The target is a DUF1488 family protein from Burkholderiales.

Target sequence: MKIEFIGPAQKAEDEGILYLAHVDGKEVMCHFTYEAIEDIEEDSLQDDPMAQFEAHKFKLLSIAERKLLKGLGASGLVSIYTSDIHI

Starting antibody Fv, numbered sequentially along each chain: VH: DVQLQESGPSLVKPSQTLSLTCSVTGDSITREPWSWIRKFPGNRLEYMGFVSRSGSADYNPSLKSRISITRDTSKNQYYLDLNSVTTEDTATYYCANRAPDYWGQGTLVTVSA VL: DIVLTQSPATLSVTPGNSVSLSCRASQSIILILHWYQQKSHESPRLLIKYARVLNSGIPSRFSGSGSGTDFTLSINSVETEDFGMYFCQQFFNNSRTFGGGTKLEIK

A model of the two together, with the target as the first chain:
């Protein structure tokens, strides 16, 4: 399975972050919920979810990659929730 | 379950301000952004704007000189004010979440002299 | 601003037949497009998220495809409950617009 993170980051409808990926050449949208971005760091400054995403991008994309490797993006969307942050 | 209900006048005179209330039940309005959307005669939909989680608003540029979207978290309500209306503002007005995947029933507002 | 052009404006179909509805964007919106249904006297209902993802509770006869500028909503074996208006909506890069809609009606 070949996973490529394309981006760029865009603000989602819930004020979380959308990030485009390709999985075996097919487009998959990664959606990081507002709450997941808030919980990535103990002293979160959620006033700017985009800045928070960029500051923790490697960790957040690694979490998304783990879910994509499990096939959880097969529908064309993989969502990263608060429950995914602390695993 | 989340429920949304629009309320306000069904008739407004030209040049007046159209004011609507959306009452939200089943969740706090601070947990996500909330939108106003309208449907004109002839079935055209227009996204009007939303109020964010922080309480700030974002507006359709075509409306930004006349629109205000605000909220009252203690009442779990958010509001639309549309100034200087004309007959072209006659539409069914919907409140909805930002997605949107929860919609109110809609309220018809007619602008007529 | 990003214009969504839906075609045809009206589509007449006999129940049991399959149809496809088109939405074309004036620039690439990647996958950032939703499809809605609005039946007579009802509020709009979200059918498809991000061009391809069936929303919870939506029958599997609905499907979405496309990316970039050309998008399709397909209904396999149309049922009488499916008649009404269909809208695409995009929210790419803080832009938010609806298509002009397609009316699906009984032939």
């Amino acid at each position: 399975m070949k996973i490529e993170f394309i981006g760029p980051a865009q603000k989602a409808e819930d004020e979380g972050i959308l990030y485009l990926a390709h999985v075996d050449g097919k487009e998959v949208m990664c959606h990081f919920t507002y709450e997941a971005i808030e919980d990535i760091e103990e002293d979160s400054l959620q006033d700017d979810p985009m800045a928070q995403f960029e500051a923790h991008k490697f960790k957040l994309l690694s979490i998304a990659e783990r879910k994509l490797l499990k096939g959880l993006g097969a529908s064309g969307l993989v969502s990263i929730y608060t429950s995914d942050i602390h695993i | 379950d989340v429920q949304l209900q629009e309320s306000g006048p069904s008739l407004v005179k030209p040049s007046q301000t159209l004011s609507l209330t959306c009452s939200v039940t089943g969740d706090s309005i601070t947990r996500e952004p909330w939108s106003w959307i309208r449907k004109f005669p002839g079935n055209r939909l227009e996204y009007m704007g939303f109020v964010s989680r922080s309480g700030s608003a974002d507006y359709n540029p075509s409306l930004k000189s006349r629109i205000s979207i605000t909220r009252d978290t203690s009442k779990n309500q958010y509001y639309l004010d549309l100034n200087s209306v004309t007959t072209e503002d006659t539409a069914t007005y919907y409140c909805a979440n930002r997605a949107p995947d929860y919609w109110g029933q809609g309220t018809l507002v007619t602008v007529s002299a | 601003d990003i214009v969504l052009t839906q075609s045809p404006a009206t589509l007449s179909v006999t129940p049991g037949n399959s149809v496809s509805l088109s939405c074309r964007a004036s620039q690439s919106i990647i996958l950032i497009l939703h499809w809605y249904q609005q039946k007579s006297h009802e509020s709009p209902r979200l059918l498809i998220k991000y061009a391809r993802v069936l929303n919870s509770g939506i029958p599997s006869r609905f499907s979405g495809s496309g990316s970039g500028t050309d998008f399709t909503l397909s209904i396999n074996s149309v049922e009488t409950e499916d008649f009404g208006m269909y809208f695409c909506q995009q929210f790419f890069n803080n832009s938010r617009t609806f298509g002009g809609g397609t009316k699906l009606e009984i032939k």

All structures and binding effects here come from a model, and none has been measured in the lab.

The first design, VH R53V in CDR-H2, underperforms the starting reference in silico. The arginine forms salt bridges with the target's E15 and E35, makes hydrogen bonds involving the backbone at D14 and E15, and rests against Y34. Valine keeps only the Y34 contact. This acidic patch probably needs the reach and positive charge that a short hydrocarbon lacks.

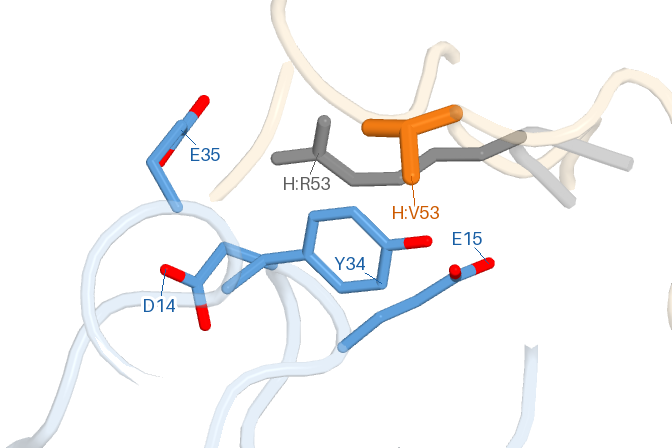
VH R53V beside target D14, E15, Y34 and E35, with the old side chain in gray, the new one in orange and target residues in blue. Throughout, dashed lines are the polar contacts of just the one model drawn; only those that persist from model to model count as bonds in the text.

With VH R53Y/VL N93Q, predicted binding is reduced. Tyrosine still hydrogen-bonds to the target's D14 backbone and lies against E15 and Y34, but it cannot form the salt bridges. In CDR-L3, the backbone hydrogen bond from VL N93 to target Q10 gives way to a faint contact. Either loss could be responsible.

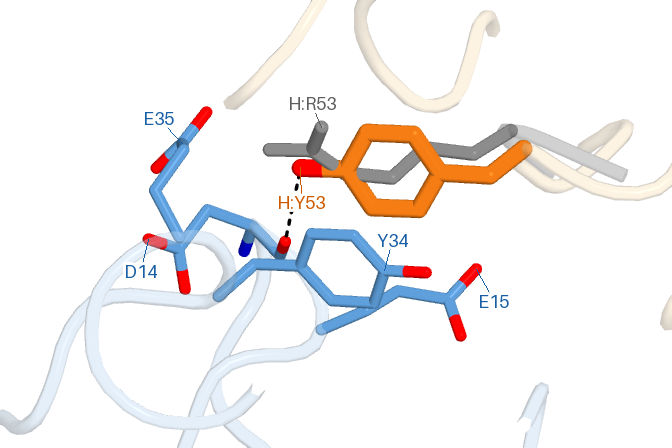
VH R53Y with target D14, E15, Y34 and E35.

VH R98L, in CDR-H3, is predicted to strengthen binding and becomes the reference. Both side chains pack against the target's loop residue E13, and the arginine had no salt bridge there to lose. Around the leucine, VH A99 gains contact with E13, VL I30 reaches target M29, and VL F91 shifts from E13 to L18. The smaller side chain may let its neighbors settle more snugly.

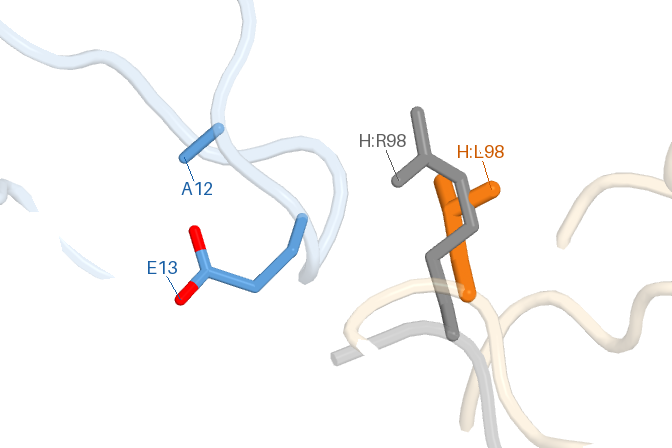
VH R98L with target A12 and E13.

VL N94A, in CDR-L3, underperforms by a wide margin in silico. The asparagine only grazes target K11, and alanine makes no lasting contact. Elsewhere, VH R53, VH A99 and VL F91 lose their packing against target E15, E13 and L18, respectively. The direct contact seems too slight to explain the drop, so a polar side chain here may help shape the loop.

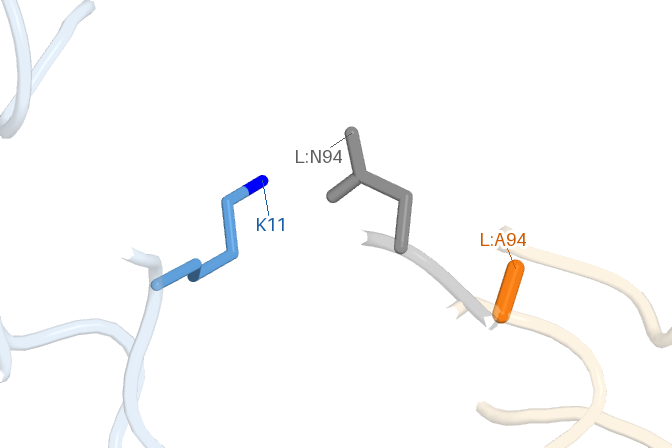
VL N94A with target K11.

Predicted binding falls with VL I32Q/F92T. In CDR-L1, the glutamine gains a hydrogen bond to target Q10 and stays on L18, but gives up the isoleucine's contact with M29. In CDR-L3, threonine hardly reaches Q10, which the phenylalanine covered. The salt bridge from VH R53 to target E15 also goes. The new hydrogen bond apparently does not repay these losses.

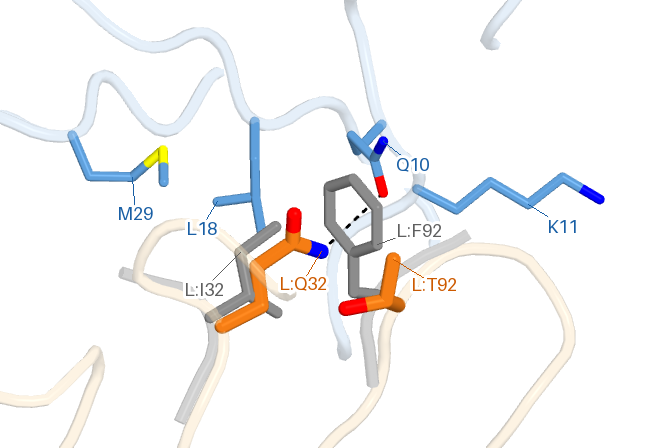
VL I32Q/F92T with target Q10, K11, L18 and M29.

VH S52Y/VL Y50Q is predicted to weaken binding. In CDR-H2, the new tyrosine lies against target E15, which serine only brushed. In CDR-L2, VL Y50 had covered the target's L18 and L77 while hydrogen-bonding to E13, and glutamine retains only L18. A ring plausibly suits those leucines better than an amide, though the VH mutation may share the blame.

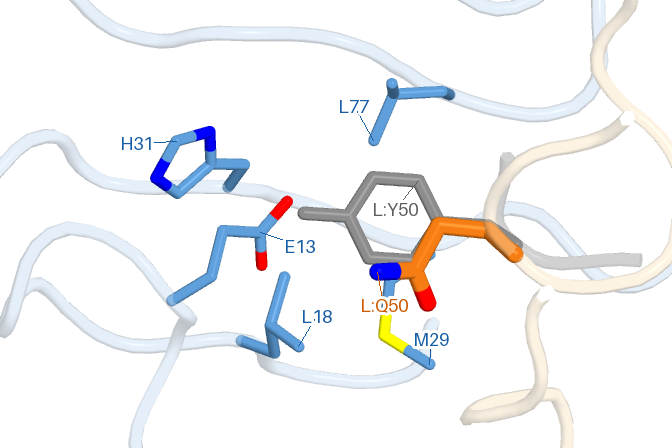
VL Y50Q with target E13, L18, M29, H31 and L77.

VH D58E/L98N leaves predicted binding about the same, so the reference stays. The longer acid in CDR-H2 reaches target K11 for a salt bridge, and the asparagine hydrogen-bonds to the backbone of target E13. However, the neighboring contacts that arrived with VH L98 disappear. The polar gains and packing losses may roughly cancel.

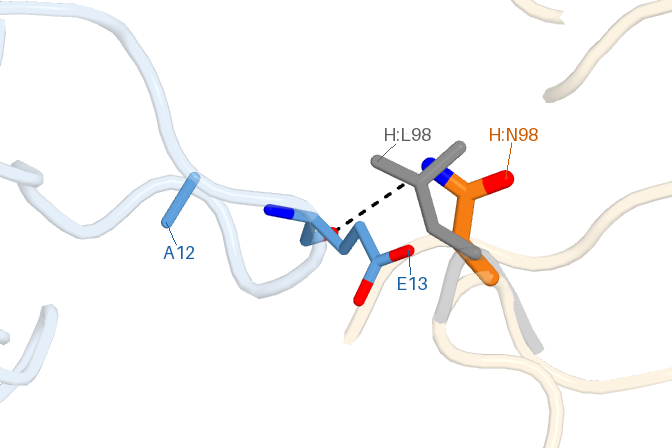
VH L98N with target A12 and E13.

For VL Y50G/F92R, predicted binding is sharply reduced. The model cannot place the antibody reliably, so there are no new contacts to interpret. Glycine removes the ring that covered target L18 and L77, while arginine replaces the ring on target Q10 with a flexible, charged chain. Losing both aromatic surfaces may leave too little to seat VL.

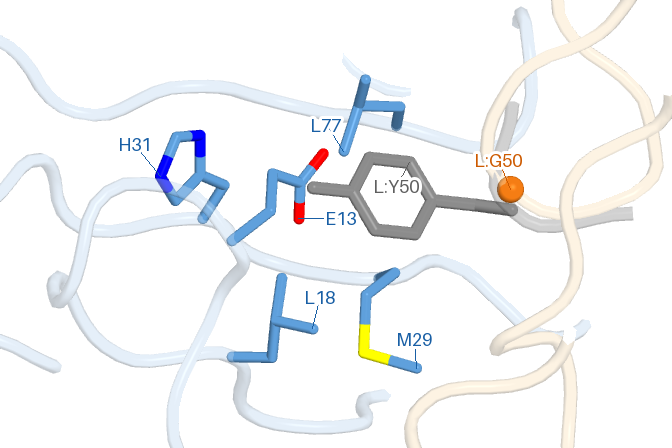
VL Y50G with target E13, L18, M29, H31 and L77.

VH R53N falls far behind the reference in silico. Like valine, asparagine keeps only the contact with target Y34, losing the salt bridges to E15 and E35 along with the hydrogen bonds. Polarity alone does not seem to be enough: all the replacements tried here lack both the charge and the length of arginine.

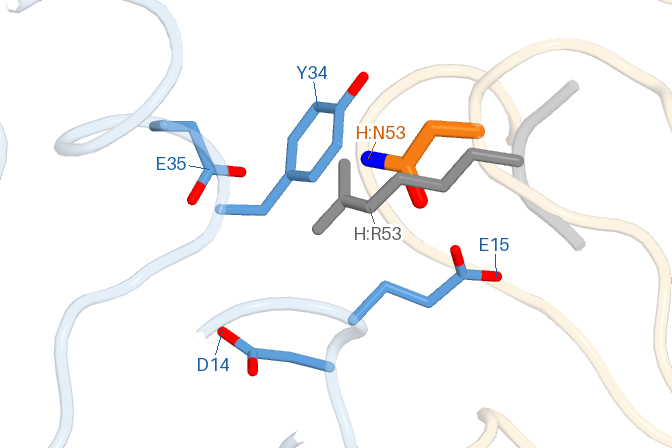
VH R53N with target D14, E15, Y34 and E35.

VH P33I/A99L is predicted to weaken binding greatly. The isoleucine in CDR-H1 touches target D14 as well as E15, and the leucine in CDR-H3 stays on E13 as alanine did. Yet VH R53 loses its backbone hydrogen bond and packing with target E15, and VL I30 leaves M29. Added hydrophobic bulk against this acidic stretch may displace more useful contacts.

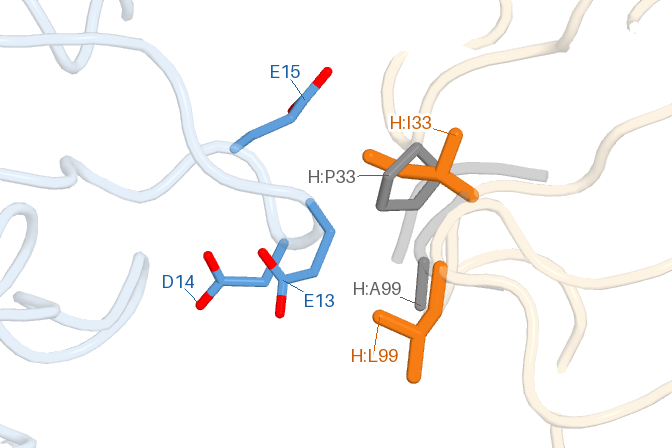
VH P33I/A99L with target E13, D14 and E15.

A large drop in predicted binding accompanies VL L31W/N94W. The CDR-L1 tryptophan keeps the leucine's contact with target M29 but trades E27 for L20, while the CDR-L3 tryptophan leans on K11. Once more, VH R53 loses its backbone hydrogen bond and packing with target E15. The large rings may shift the whole antibody, though their separate effects are unknown.

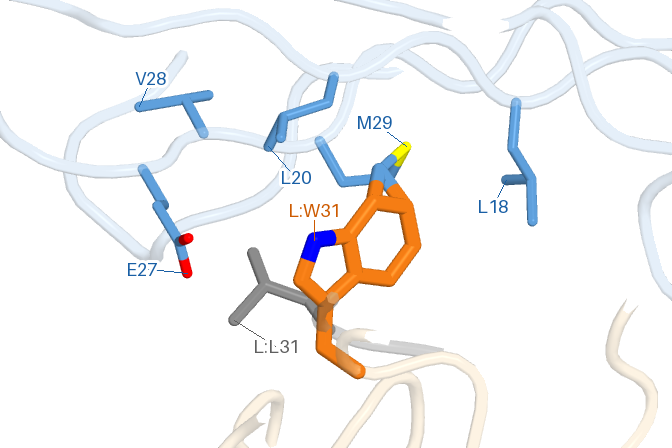
VL L31W with target L18, L20, E27, V28 and M29.

VL R52K/N94Q outperforms the reference in silico and replaces it. In CDR-L2, the arginine's salt bridge to target E27 becomes a lysine hydrogen bond to that residue's backbone. Glutamine stays polar while reaching far enough to pack against target K11, and VL L31 gains contact with L20. VH R53 also loses its packing and salt bridge with target E15, so the contacts do not fully explain the gain, and neither mutation can be credited alone.

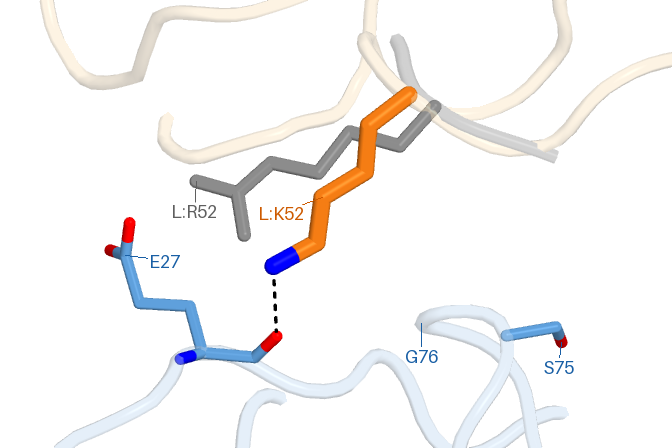
VL R52K with target E27, S75 and G76.

Predicted binding is improved by VH P100K/VL Q94N, which is carried forward as the reference. The VL mutation restores the original asparagine and its faint contact with target K11. In CDR-H3, neither proline nor lysine holds a steady contact with the target, so any effect is probably indirect. VH R53 regains its salt bridge to target E15, VL R96 forms one with E13, and VH A99 reaches D14, although VH L98 and VL Y50 loosen their hold on E13. Replacing the rigid proline may let the loop adjust, and added positive charge may suit the acidic surface.

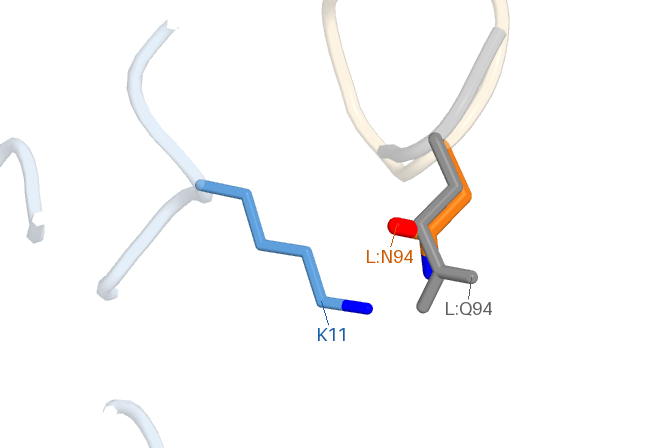
VL Q94N with target K11.

With VH P33T/VL Y50F, predicted binding is essentially unchanged, and the reference is kept. Threonine exchanges the proline's packing against target D14 and E15 for a hydrogen bond to E15. Phenylalanine covers target L18, M29 and L77 just as tyrosine does, which suggests that the ring matters more than the hydroxyl here.

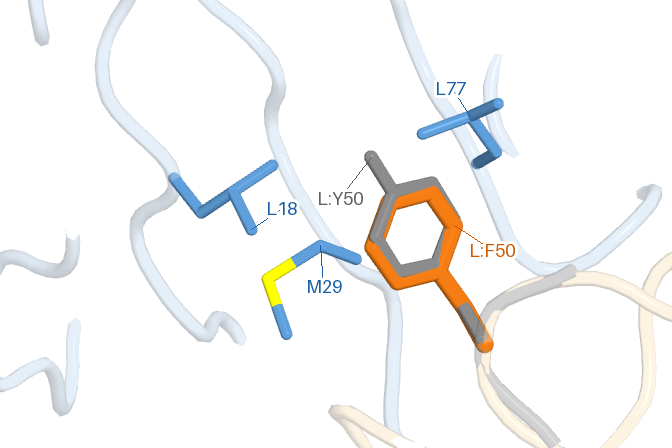
VL Y50F with target L18, M29 and L77.

VH S52L/L98W underperforms in silico. In the current reference, VH S52 hydrogen-bonds to target E15, whereas leucine can only pack against it. Tryptophan makes fuller contact with target E13, but the salt bridge from VL R96 to E13 is lost, and VH E32 comes close to the like-charged target E35. Bulk seems a poor substitute for polar partners along these acids.

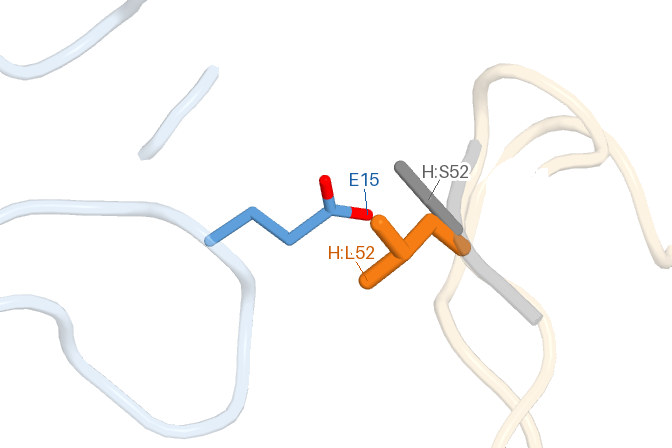
VH S52L with target E15.

The pair VL Y50F/F91W is predicted to weaken binding. Phenylalanine again preserves the contacts with target L18, M29 and L77. The CDR-L3 tryptophan stays on target E13 but loses L18, the VL R96 salt bridge disappears, and VH E32 again approaches target E35. Since VL Y50F was tolerated in another pairing, the larger ring of VL W91 is the likelier cause.

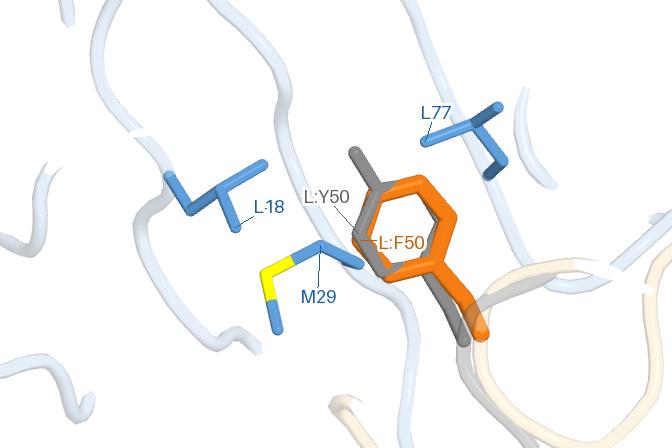
VL Y50F with target L18, M29 and L77.

On its own, VH S52V reduces predicted binding. Valine has no hydroxyl to bond with target E15 and makes no steady contact. Next door, VH R53 loses its hydrogen bonds to target D14 and E15 and its salt bridge to E15, and a new salt bridge from VH R31 to target E38 does not compensate. The small serine probably helps position the arginine, consistent with the declines in designs carrying tyrosine or leucine here.

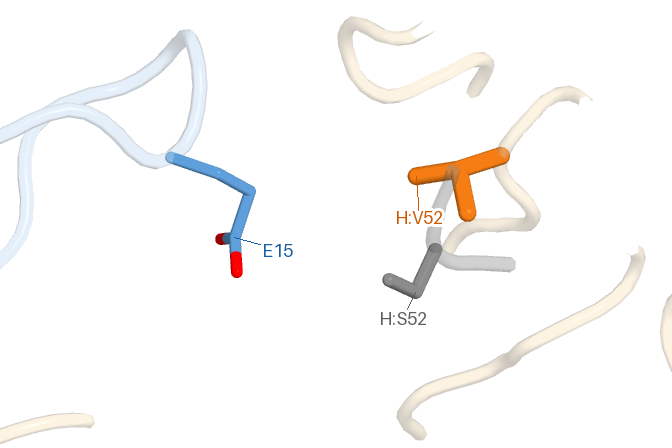
VH S52V with target E15.

VH A99K/VL N94D performs on par with the reference in silico and is not adopted. Lysine packs against target E13 and D14 as alanine did, without forming a salt bridge. Aspartate, polar and close to asparagine in shape, does form one with target K11, but the pair brings no net predicted gain.

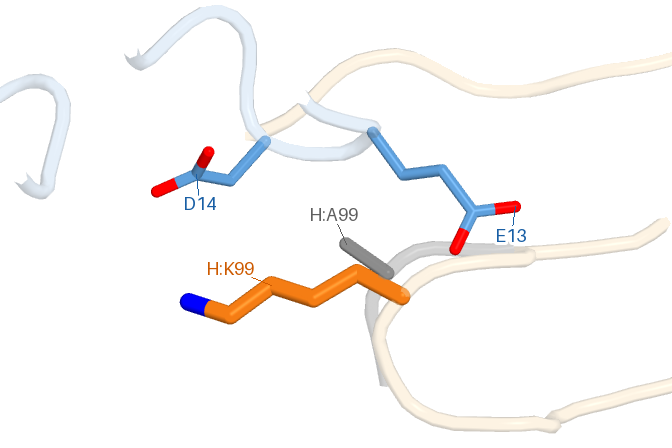
VH A99K with target E13 and D14.

The best design overall carries VH R98L/P100K and VL R52K. It far outperforms the starting antibody in silico, and its interface is modeled with confidence.

Final sequence: VH: DVQLQESGPSLVKPSQTLSLTCSVTGDSITREPWSWIRKFPGNRLEYMGFVSRSGSADYNPSLKSRISITRDTSKNQYYLDLNSVTTEDTATYYCANLAKDYWGQGTLVTVSA VL: DIVLTQSPATLSVTPGNSVSLSCRASQSIILILHWYQQKSHESPRLLIKYAKVLNSGIPSRFSGSGSGTDFTLSINSVETEDFGMYFCQQFFNNSRTFGGGTKLEIK

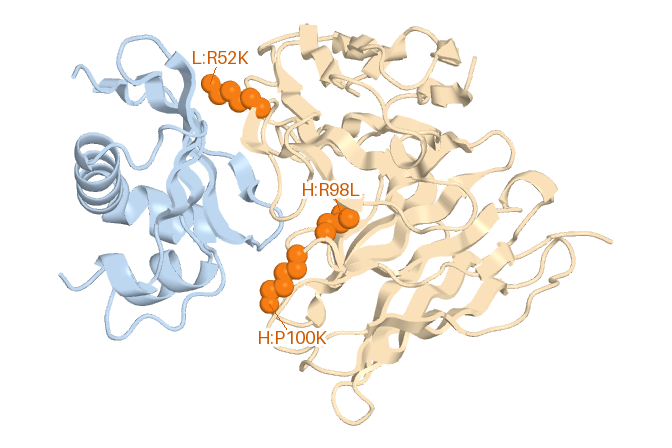
The final complex, with the target in pale blue, the binder in pale orange and side chains that differ from the start as orange spheres.

Against this target, the predictions favor positive and polar partners for the acidic E13, D14, E15 and E35. VH R53 is the clearest requirement, supported by a small hydrogen-bonding serine at VH 52, while VL H34 and VL R96 engage target E13. In CDR-H3, leucine is preferred to arginine at VH 98, and lysine at VH 100 belongs to a favorable pair despite making no steady contact.

On the target's strands, the predictions favor hydrophobic cover for L18, L20, M29 and L77, supplied by VL I30, L31 and I32, an aromatic ring at VL 50, and VL F91. VL F92 and the backbone of VL N93 hold target Q10, while VL K52 and VL S67 hydrogen-bond to target E27. VL 94 appears to need a polar side chain such as asparagine, glutamine or aspartate.

The modeled results argue against removing the charge at VH 53, placing hydrophobic residues at VH 52, stripping the VL aromatic rings, or crowding the interface with tryptophan. An added contact or salt bridge is not enough to improve predicted binding, and it is often accompanied by losses elsewhere in the interface.